# Fitting an antibody Fv to a helical face of a DNA-packaging protein

The site on this DNA-packaging protein posed a problem of mixed chemistry. Its helices and neighbouring loops placed aliphatic side chains and glycines among acids, amides and arginines. A binder had to shield nonpolar surface from water without leaving the surrounding polar groups short of partners.

Target sequence: MAVGDEYLASVRHSVRLSSTVHDGELTDLINAARADLVLGGVLEAKANDETDPLIKKAVTTYVKAEFGLDNEDADRLRASYKEQRNGLSLSDSYIAAEGG

Starting Fv: VH: QVQLVQSGAEVKKPGASVKVSCKASGYTFNDYFINWMRQAPGQGLEWMGWILPSVDYATYADKFQGRVTFTLDTSISTAYMELSRLRSDDTAVYYCARLVPRIRYRRIDKWGQGTLVTVSS VL: DVVMTQSPLSLPVTLGQPASISCRSSQSLLFGLGLTDLHWYLQKPGQSPQLLIYLGSNRYWGVPDRFSGSGSGTDFTLKISRVEAEDVGVYYCMQIWGRTHTFGQGTKLEIK

This is the structural model for those sequences.
Amino acid sequence: MAVGDEYLASVRHSVRLSSTVHDGELTDLINAARADLVLGGVLEAKANDETDPLIKKAVTTYVKAEFGLDNEDADRLRASYKEQRNGLSLSDSYIAAEGG
Amino acid sequence: QVQLVQSGAEVKKPGASVKVSCKASGYTFNDYFINWMRQAPGQGLEWMGWILPSVDYATYADKFQGRVTFTLDTSISTAYMELSRLRSDDTAVYYCARLVPRIRYRRIDKWGQGTLVTVSS
Amino acid sequence: DVVMTQSPLSLPVTLGQPASISCRSSQSLLFGLGLTDLHWYLQKPGQSPQLLIYLGSNRYWGVPDRFSGSGSGTDFTLKISRVEAEDVGVYYCMQIWGRTHTFGQGTKLEIK
């Protein structure tokens, strides 16, 4: 329900998979990334917006960092993700107005 | 007014499960994290994990991984915590609390009244 | 996990005198925009915890101005300028900087 088929397929391709065998893990990581964006201050509606290219880039970067056990690029990808999240959290388009 | 109202006290035997409810009112349920904490008698606060309704995603403290599950019924703005394979050292008051994720107002600001779960032979 | 260490763990205070509680984190709690992800709670006897200070130094709504929070990085302080009887309870610092959240051990404040 939460993750669309086309979005999931795009993320699957980004980690160089063609098989759907790992779709459960990928869905969990997409949802983990979305929750982390919200924890960082991004509006939940924006974090779930599958049409937003900056959100998609951030989610994809998160999944690339965390997919698999022995990812040599994990530290670099985690740093890139955190910078992307920080950038989103500074933009009025992605955060709530004041209050709460 | 923001409120979190928890289900009543429970008495359980070792090996059983308990499910505590946390009903939210006075705010948009899906926009905020629900954190779960516990406090054993005479002890400090211990974080168990959180769930975010808008993403339907939960994370758990390592100590509880595999024994605790957080669920939701968003139609009635209610979160649930289920702890299985109970032991006597699970005797505690269990709390739900709301986390505001807004970056400049980031805080856990509202707590439920607590639910005493007693595990005894 | 980020480890939060409070001192003292027991704090007897004379009414009307100041009190100070220290909290140290095992890593920096600086968050985006220069914000500090450190919060203070009071749990009065028989009650749920209540928020006093959020993001290092902001008093929550309804909290008296005799309470103040300070510090940054890894070292934080809660001060009560003049202790009153209703201030009795256990004080906790908490971090929500990481994906996992942690509390300090608690500081029990009592009137001596």

All structures and binding outcomes here were predicted by a model, and none was measured experimentally. Heavy- and light-chain residues carry the prefixes H: and L:, while target residues have no prefix. Numbering is sequential along each chain and follows no antibody scheme. Each variant was made from, and compared with, the best design so far, called the template.

## 1. H:Tyr57Asn

In the starting design, H:Tyr57 of CDR-H2 lay against the target's Asn31, Ala32 and Ala35. Replacing it with asparagine greatly reduced predicted binding, and the variant could not be placed reliably on the target. A short amide probably could not cover the shallow, alanine-lined surface as the ring had.

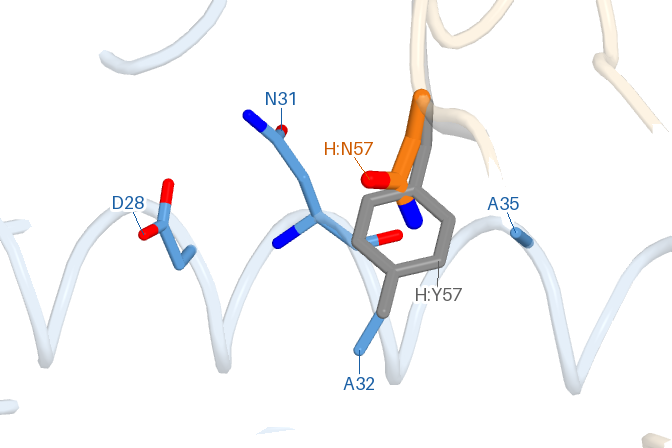
H:Tyr57Asn overlaid on the template's pose near Asp28, Asn31, Ala32 and Ala35, with the old side chain gray, the new one orange and target residues blue. Dashes in these pictures mark polar contacts in a single prediction; the description keeps to bonds found in a majority of the models.

## 2. H:Leu52Gln

H:Leu52, also in CDR-H2, rested on Ala35 and Val38. Predicted binding was reduced with glutamine there. No dependable pose emerged, but a polar amide would plausibly pay for shedding water beside two side chains unable to hydrogen-bond with it.

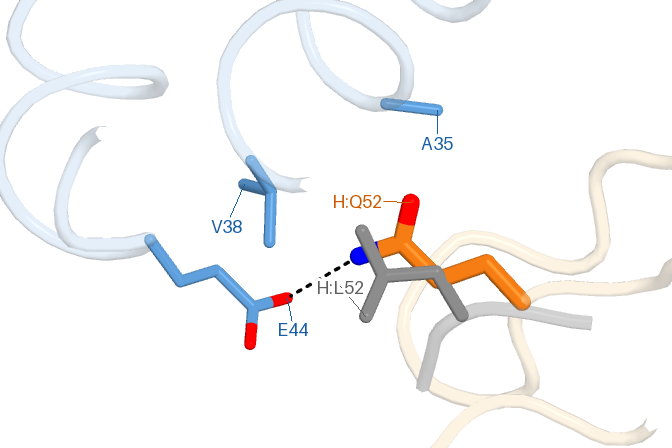
H:Leu52Gln beside Ala35, Val38 and Glu44.

## 3. H:Val55Phe/H:Arg106Phe

H:Val55 in CDR-H2 touched Asn31 and Arg34, while H:Arg106 in CDR-H3 lay against Leu39 and hydrogen-bonded to its backbone. The two phenylalanines sharply reduced predicted binding and left the pose uncertain. Crowding at the first position or loss of the hydrogen-bond donor at the second could have been responsible.

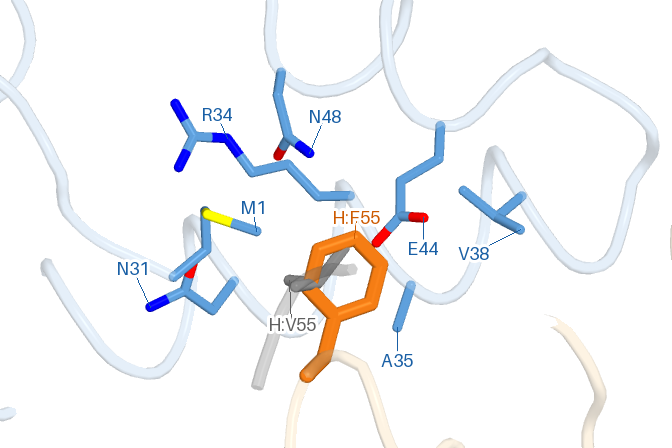
H:Val55Phe with nearby target residues, including Asn31, Arg34, Ala35 and Val38.

## 4. H:Arg106Ile/L:Phe31Glu

This pair changed H:Arg106, the partner of Leu39, along with L:Phe31 in CDR-L1, which had no consistent target contact. Predicted binding was reduced, and the new contacts could not be established. Isoleucine's side chain could not replace arginine's hydrogen bond, although the added acid may also have unsettled CDR-L1.

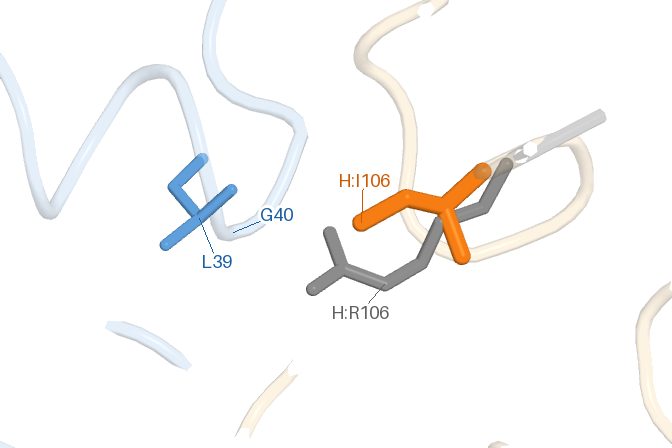
H:Arg106Ile overlaid on the template's pose near Leu39 and Gly40.

## 5. H:Tyr105Arg/L:Phe31Leu

H:Tyr105 in CDR-H3 leaned on Gly99 near the target's C-terminus, whereas L:Phe31 lacked a regular partner. Together, the substitutions reduced predicted binding. With no trustworthy pose, the cause remained unclear, though either lost ring might have helped support its loop.

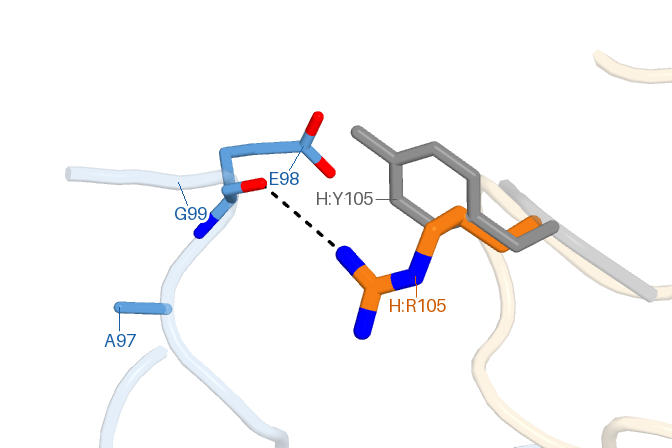
H:Tyr105Arg beside Ala97, Glu98 and Gly99.

## 6. H:Arg106Lys/L:Arg99Phe

Two arginines were replaced: H:Arg106, which held Leu39, and L:Arg99 in CDR-L3, which made no lasting target contact. Predicted binding improved, and this variant became the template.

H:Lys106 kept both the packing and the backbone hydrogen bond at Leu39. L:Phe99 now lay against Asp36, and the unchanged H:Ile103 gained contact with Ile95. The benefit probably came from extending the interface while preserving a donor, but neither substitution was tested alone.

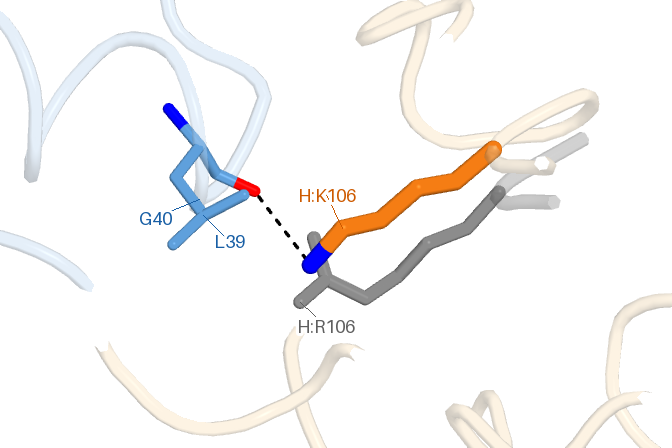
H:Arg106Lys beside Leu39 and Gly40.

## 7. H:Ser54Lys

In the new template, H:Ser54 of CDR-H2 sat against Glu44 and shared a backbone-to-backbone hydrogen bond with Met1. Lysine strongly reduced predicted binding, leaving no reliable pose. Although its charge complemented Glu44, the long side chain may not have fitted where the two backbones came so close.

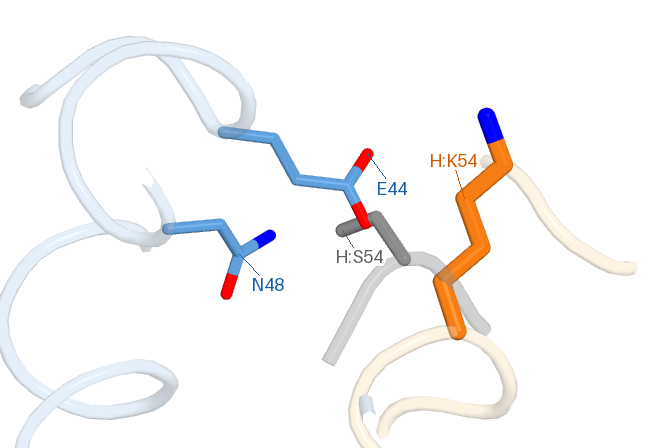
H:Ser54Lys beside Glu44 and Asn48.

## 8. H:Lys106Phe/L:Ile96Trp

H:Lys106 engaged Leu39 through packing and a hydrogen bond, and L:Ile96 in CDR-L3 just grazed the same residue. With aromatics at both positions, predicted binding was greatly reduced. The arrangement of the complex was uncertain, but phenylalanine removed a donor and tryptophan may have overfilled the space around Leu39.

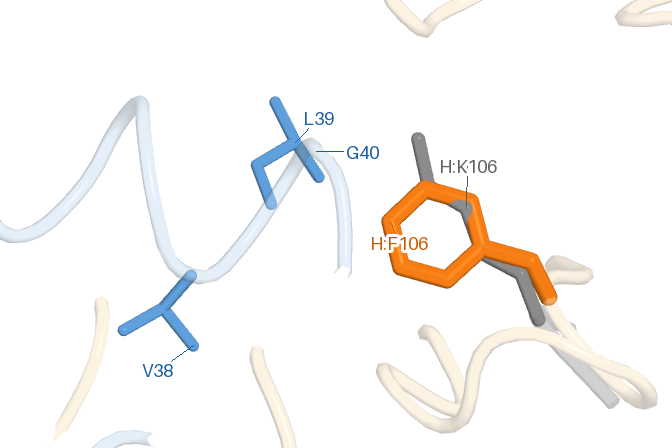
H:Lys106Phe beside Val38, Leu39 and Gly40.

## 9. H:Leu99Trp

H:Leu99, at the base of CDR-H3, met the target's Leu39 in a simple aliphatic contact. Tryptophan reduced predicted binding severely, and no credible pose remained. Since both side chains are hydrophobic, the size and rigidity of the indole were the likelier problem.

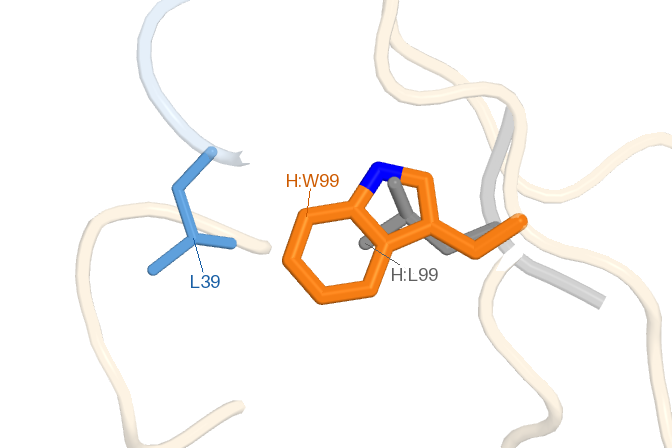
H:Leu99Trp beside Leu39.

## 10. L:Gly32Ile

L:Gly32 in CDR-L1 only brushed Asn86. Isoleucine improved predicted binding and was carried forward into the template. The new side chain reached Asn86, Ser89 and Leu90, the last already touched by L:Leu33. It appeared to fill space that glycine had left empty, enlarging a nonpolar contact on a second helical stretch.

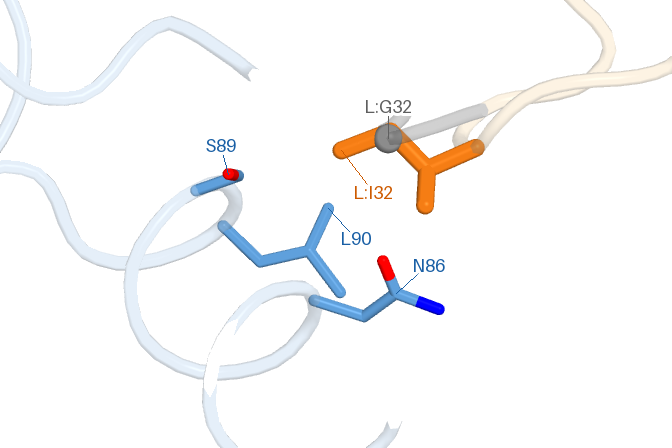
L:Gly32Ile beside Asn86, Ser89 and Leu90.

## 11. H:Phe33Lys/L:His101Asp

H:Phe33 in CDR-H1 covered Val38 and Leu39, while L:His101 in CDR-L3 made marginal contact with Leu39. Predicted binding was much reduced, and the model settled on no clear pose. Both substitutions introduced charge next to aliphatic side chains, where burying it would probably be costly, so either could have contributed.

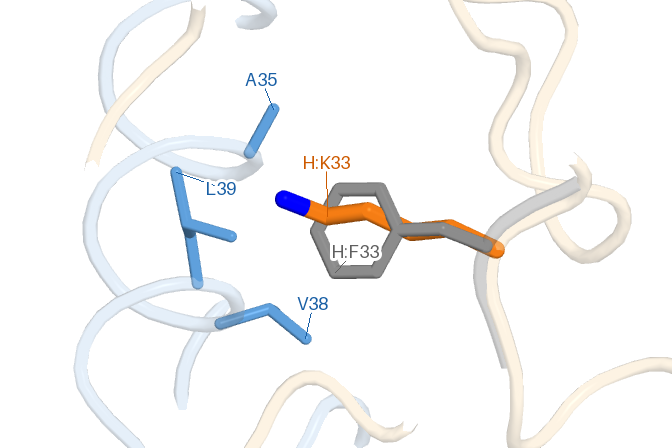
H:Phe33Lys overlaid on the template's pose near Ala35, Val38 and Leu39.

## 12. H:Ser54Thr/H:Tyr57Pro

In this template, H:Ser54 touched Glu44 and made backbone hydrogen bonds with Met1 and Asn48. H:Tyr57 still covered Asn31, Ala32 and Ala35. Changing both greatly reduced predicted binding, with no reliable contacts to inspect. Proline removed the aromatic face and may have distorted CDR-H2, while threonine's extra methyl group may have crowded a close approach.

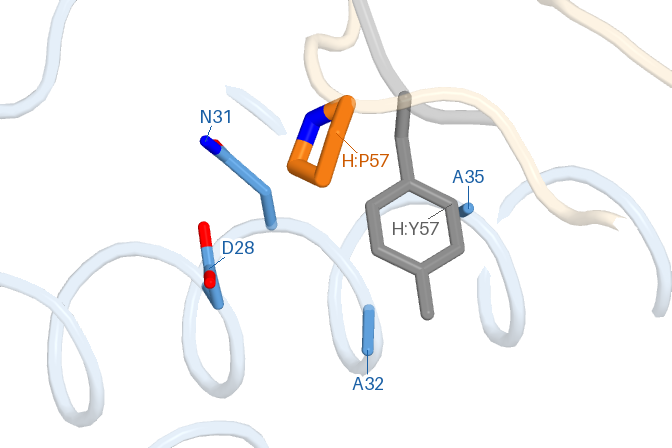
H:Tyr57Pro overlaid on the template's pose near Asp28, Asn31, Ala32 and Ala35.

## 13. H:Leu52Ile

Here H:Leu52, seated on Ala35 and Val38, was exchanged for its isomer. Predicted binding was sharply reduced, and the pose became uncertain. Isoleucine matches leucine in size but branches closer to the backbone. Taken with the glutamine result, this suggested that the position needed leucine's shape as well as its nonpolar character.

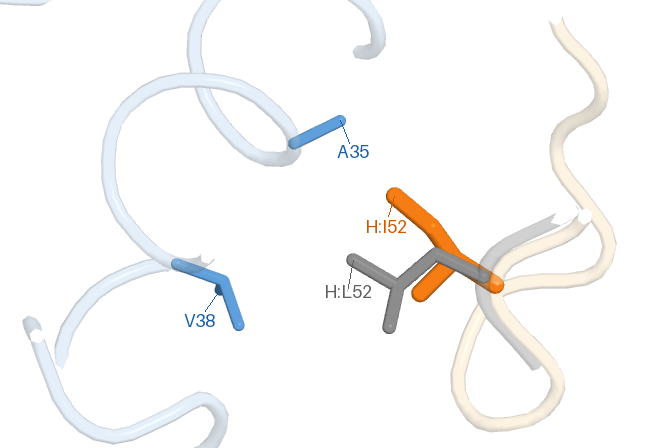
H:Leu52Ile overlaid on the template's pose near Ala35 and Val38.

## 14. H:Lys106Trp/L:Phe99Tyr

H:Lys106 still packed against Leu39 and bonded to its backbone, and L:Phe99 contacted Ala32 and Asp36. The result was a large reduction in predicted binding, without a dependable pose. Tryptophan may have been too bulky to reproduce lysine's hydrogen bond, or the tyrosine hydroxyl may have lacked room.

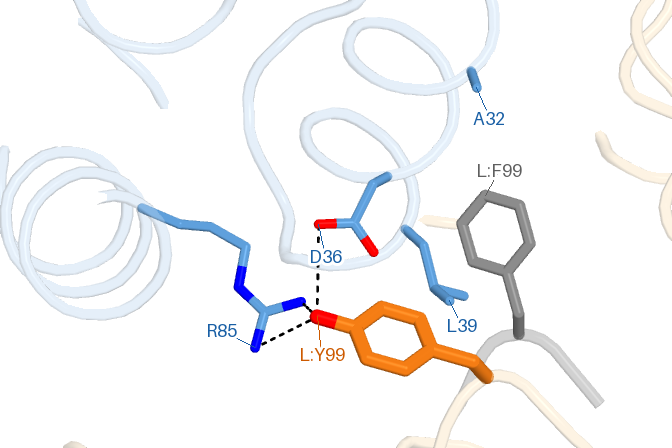
L:Phe99Tyr beside Ala32, Asp36, Leu39 and Arg85.

## 15. H:Asp31His/L:His101Phe

H:Asp31 in CDR-H1 held its negative charge near that of Glu44, and L:His101 scarcely reached Leu39. This pair improved predicted binding, and both substitutions joined the template.

H:His31 lay against Glu44 and hydrogen-bonded to it, while L:Phe101 made fuller contact with Leu39. Relief of charge repulsion and better coverage of the leucine were both plausible contributors, though their shares could not be separated.

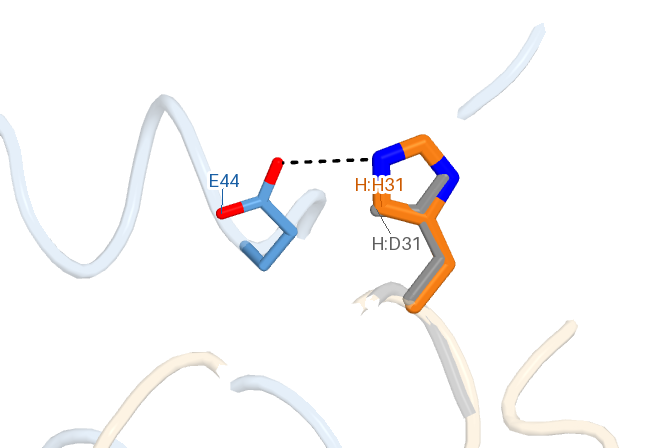
H:Asp31His beside Glu44.

## 16. H:Phe33Met

The ring of H:Phe33 spanned Val38 and Leu39. With methionine in its place, predicted binding was greatly reduced. H:Met33 still met Leu39 but lost Val38, suggesting that a slender, flexible chain could not stand in for a broad ring covering both.

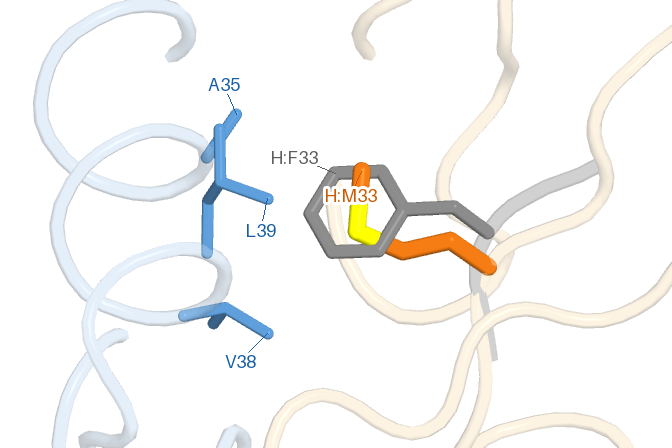
H:Phe33Met beside Ala35, Val38 and Leu39.

## 17. H:Tyr105Glu

By this stage, H:Tyr105 only skimmed Gly99. Glutamate reduced predicted binding. It found no stable partner, and neighbouring H:Arg104 lost its packing against Glu98. The new acid may have been repelled by Glu98 or drawn the arginine away from it.

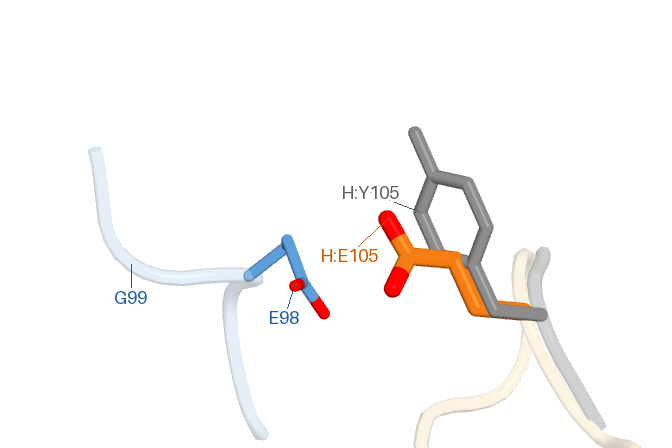
H:Tyr105Glu beside Glu98 and Gly99.

## The best design

Variant 15 ranked highest, with predicted binding greatly improved over the start and a confidently modelled interface. It carried H:Asp31His/H:Arg106Lys/L:Gly32Ile/L:Arg99Phe/L:His101Phe.

Final Fv: VH: QVQLVQSGAEVKKPGASVKVSCKASGYTFNHYFINWMRQAPGQGLEWMGWILPSVDYATYADKFQGRVTFTLDTSISTAYMELSRLRSDDTAVYYCARLVPRIRYKRIDKWGQGTLVTVSS VL: DVVMTQSPLSLPVTLGQPASISCRSSQSLLFILGLTDLHWYLQKPGQSPQLLIYLGSNRYWGVPDRFSGSGSGTDFTLKISRVEAEDVGVYYCMQIWGFTFTFGQGTKLEIK

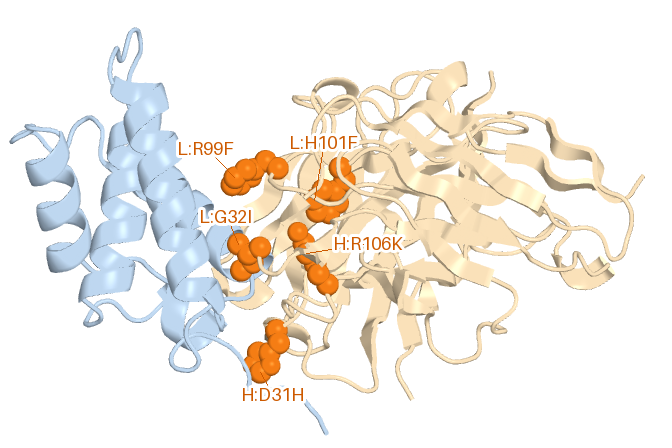
The final complex, with the target pale blue, the binder pale orange and side chains that differ from the start as orange spheres.

## What this target wants from a binder

The predictions favored closely fitted nonpolar coverage of Ala35, Val38 and Leu39. Aromatic rings at H:Phe33 and H:Tyr57 and leucines at H:Leu52 and H:Leu99 had the clearest support, since every single substitution there reduced predicted binding. H:Trp50 and H:Pro101 also covered this patch but were never varied. The light chain extended the interface with aliphatic L:Ile32 against Asn86, Ser89 and Leu90, and with L:Phe99 and L:Phe101, each introduced as part of a pair.

Around that core, the preferred design had a small residue at H:Ser54, a hydrogen-bonding partner for Glu44 at H:His31, and a salt bridge from H:Arg104 to Glu98. A slender, basic side chain seemed to suit H:Lys106, although the hydrophobic alternatives always came with another substitution, and the final model showed its packing on Leu39 without the hydrogen bond.

The predictions argued against polar or charged groups over the aliphatic patch, acids near Glu44 or Glu98, and extra bulk at positions that were already filled. Even conservative hydrophobic swaps at H:Phe33 and H:Leu52 fared poorly. Overall, they favored preserving the shape of the core and adding contact from positions that had made little or none.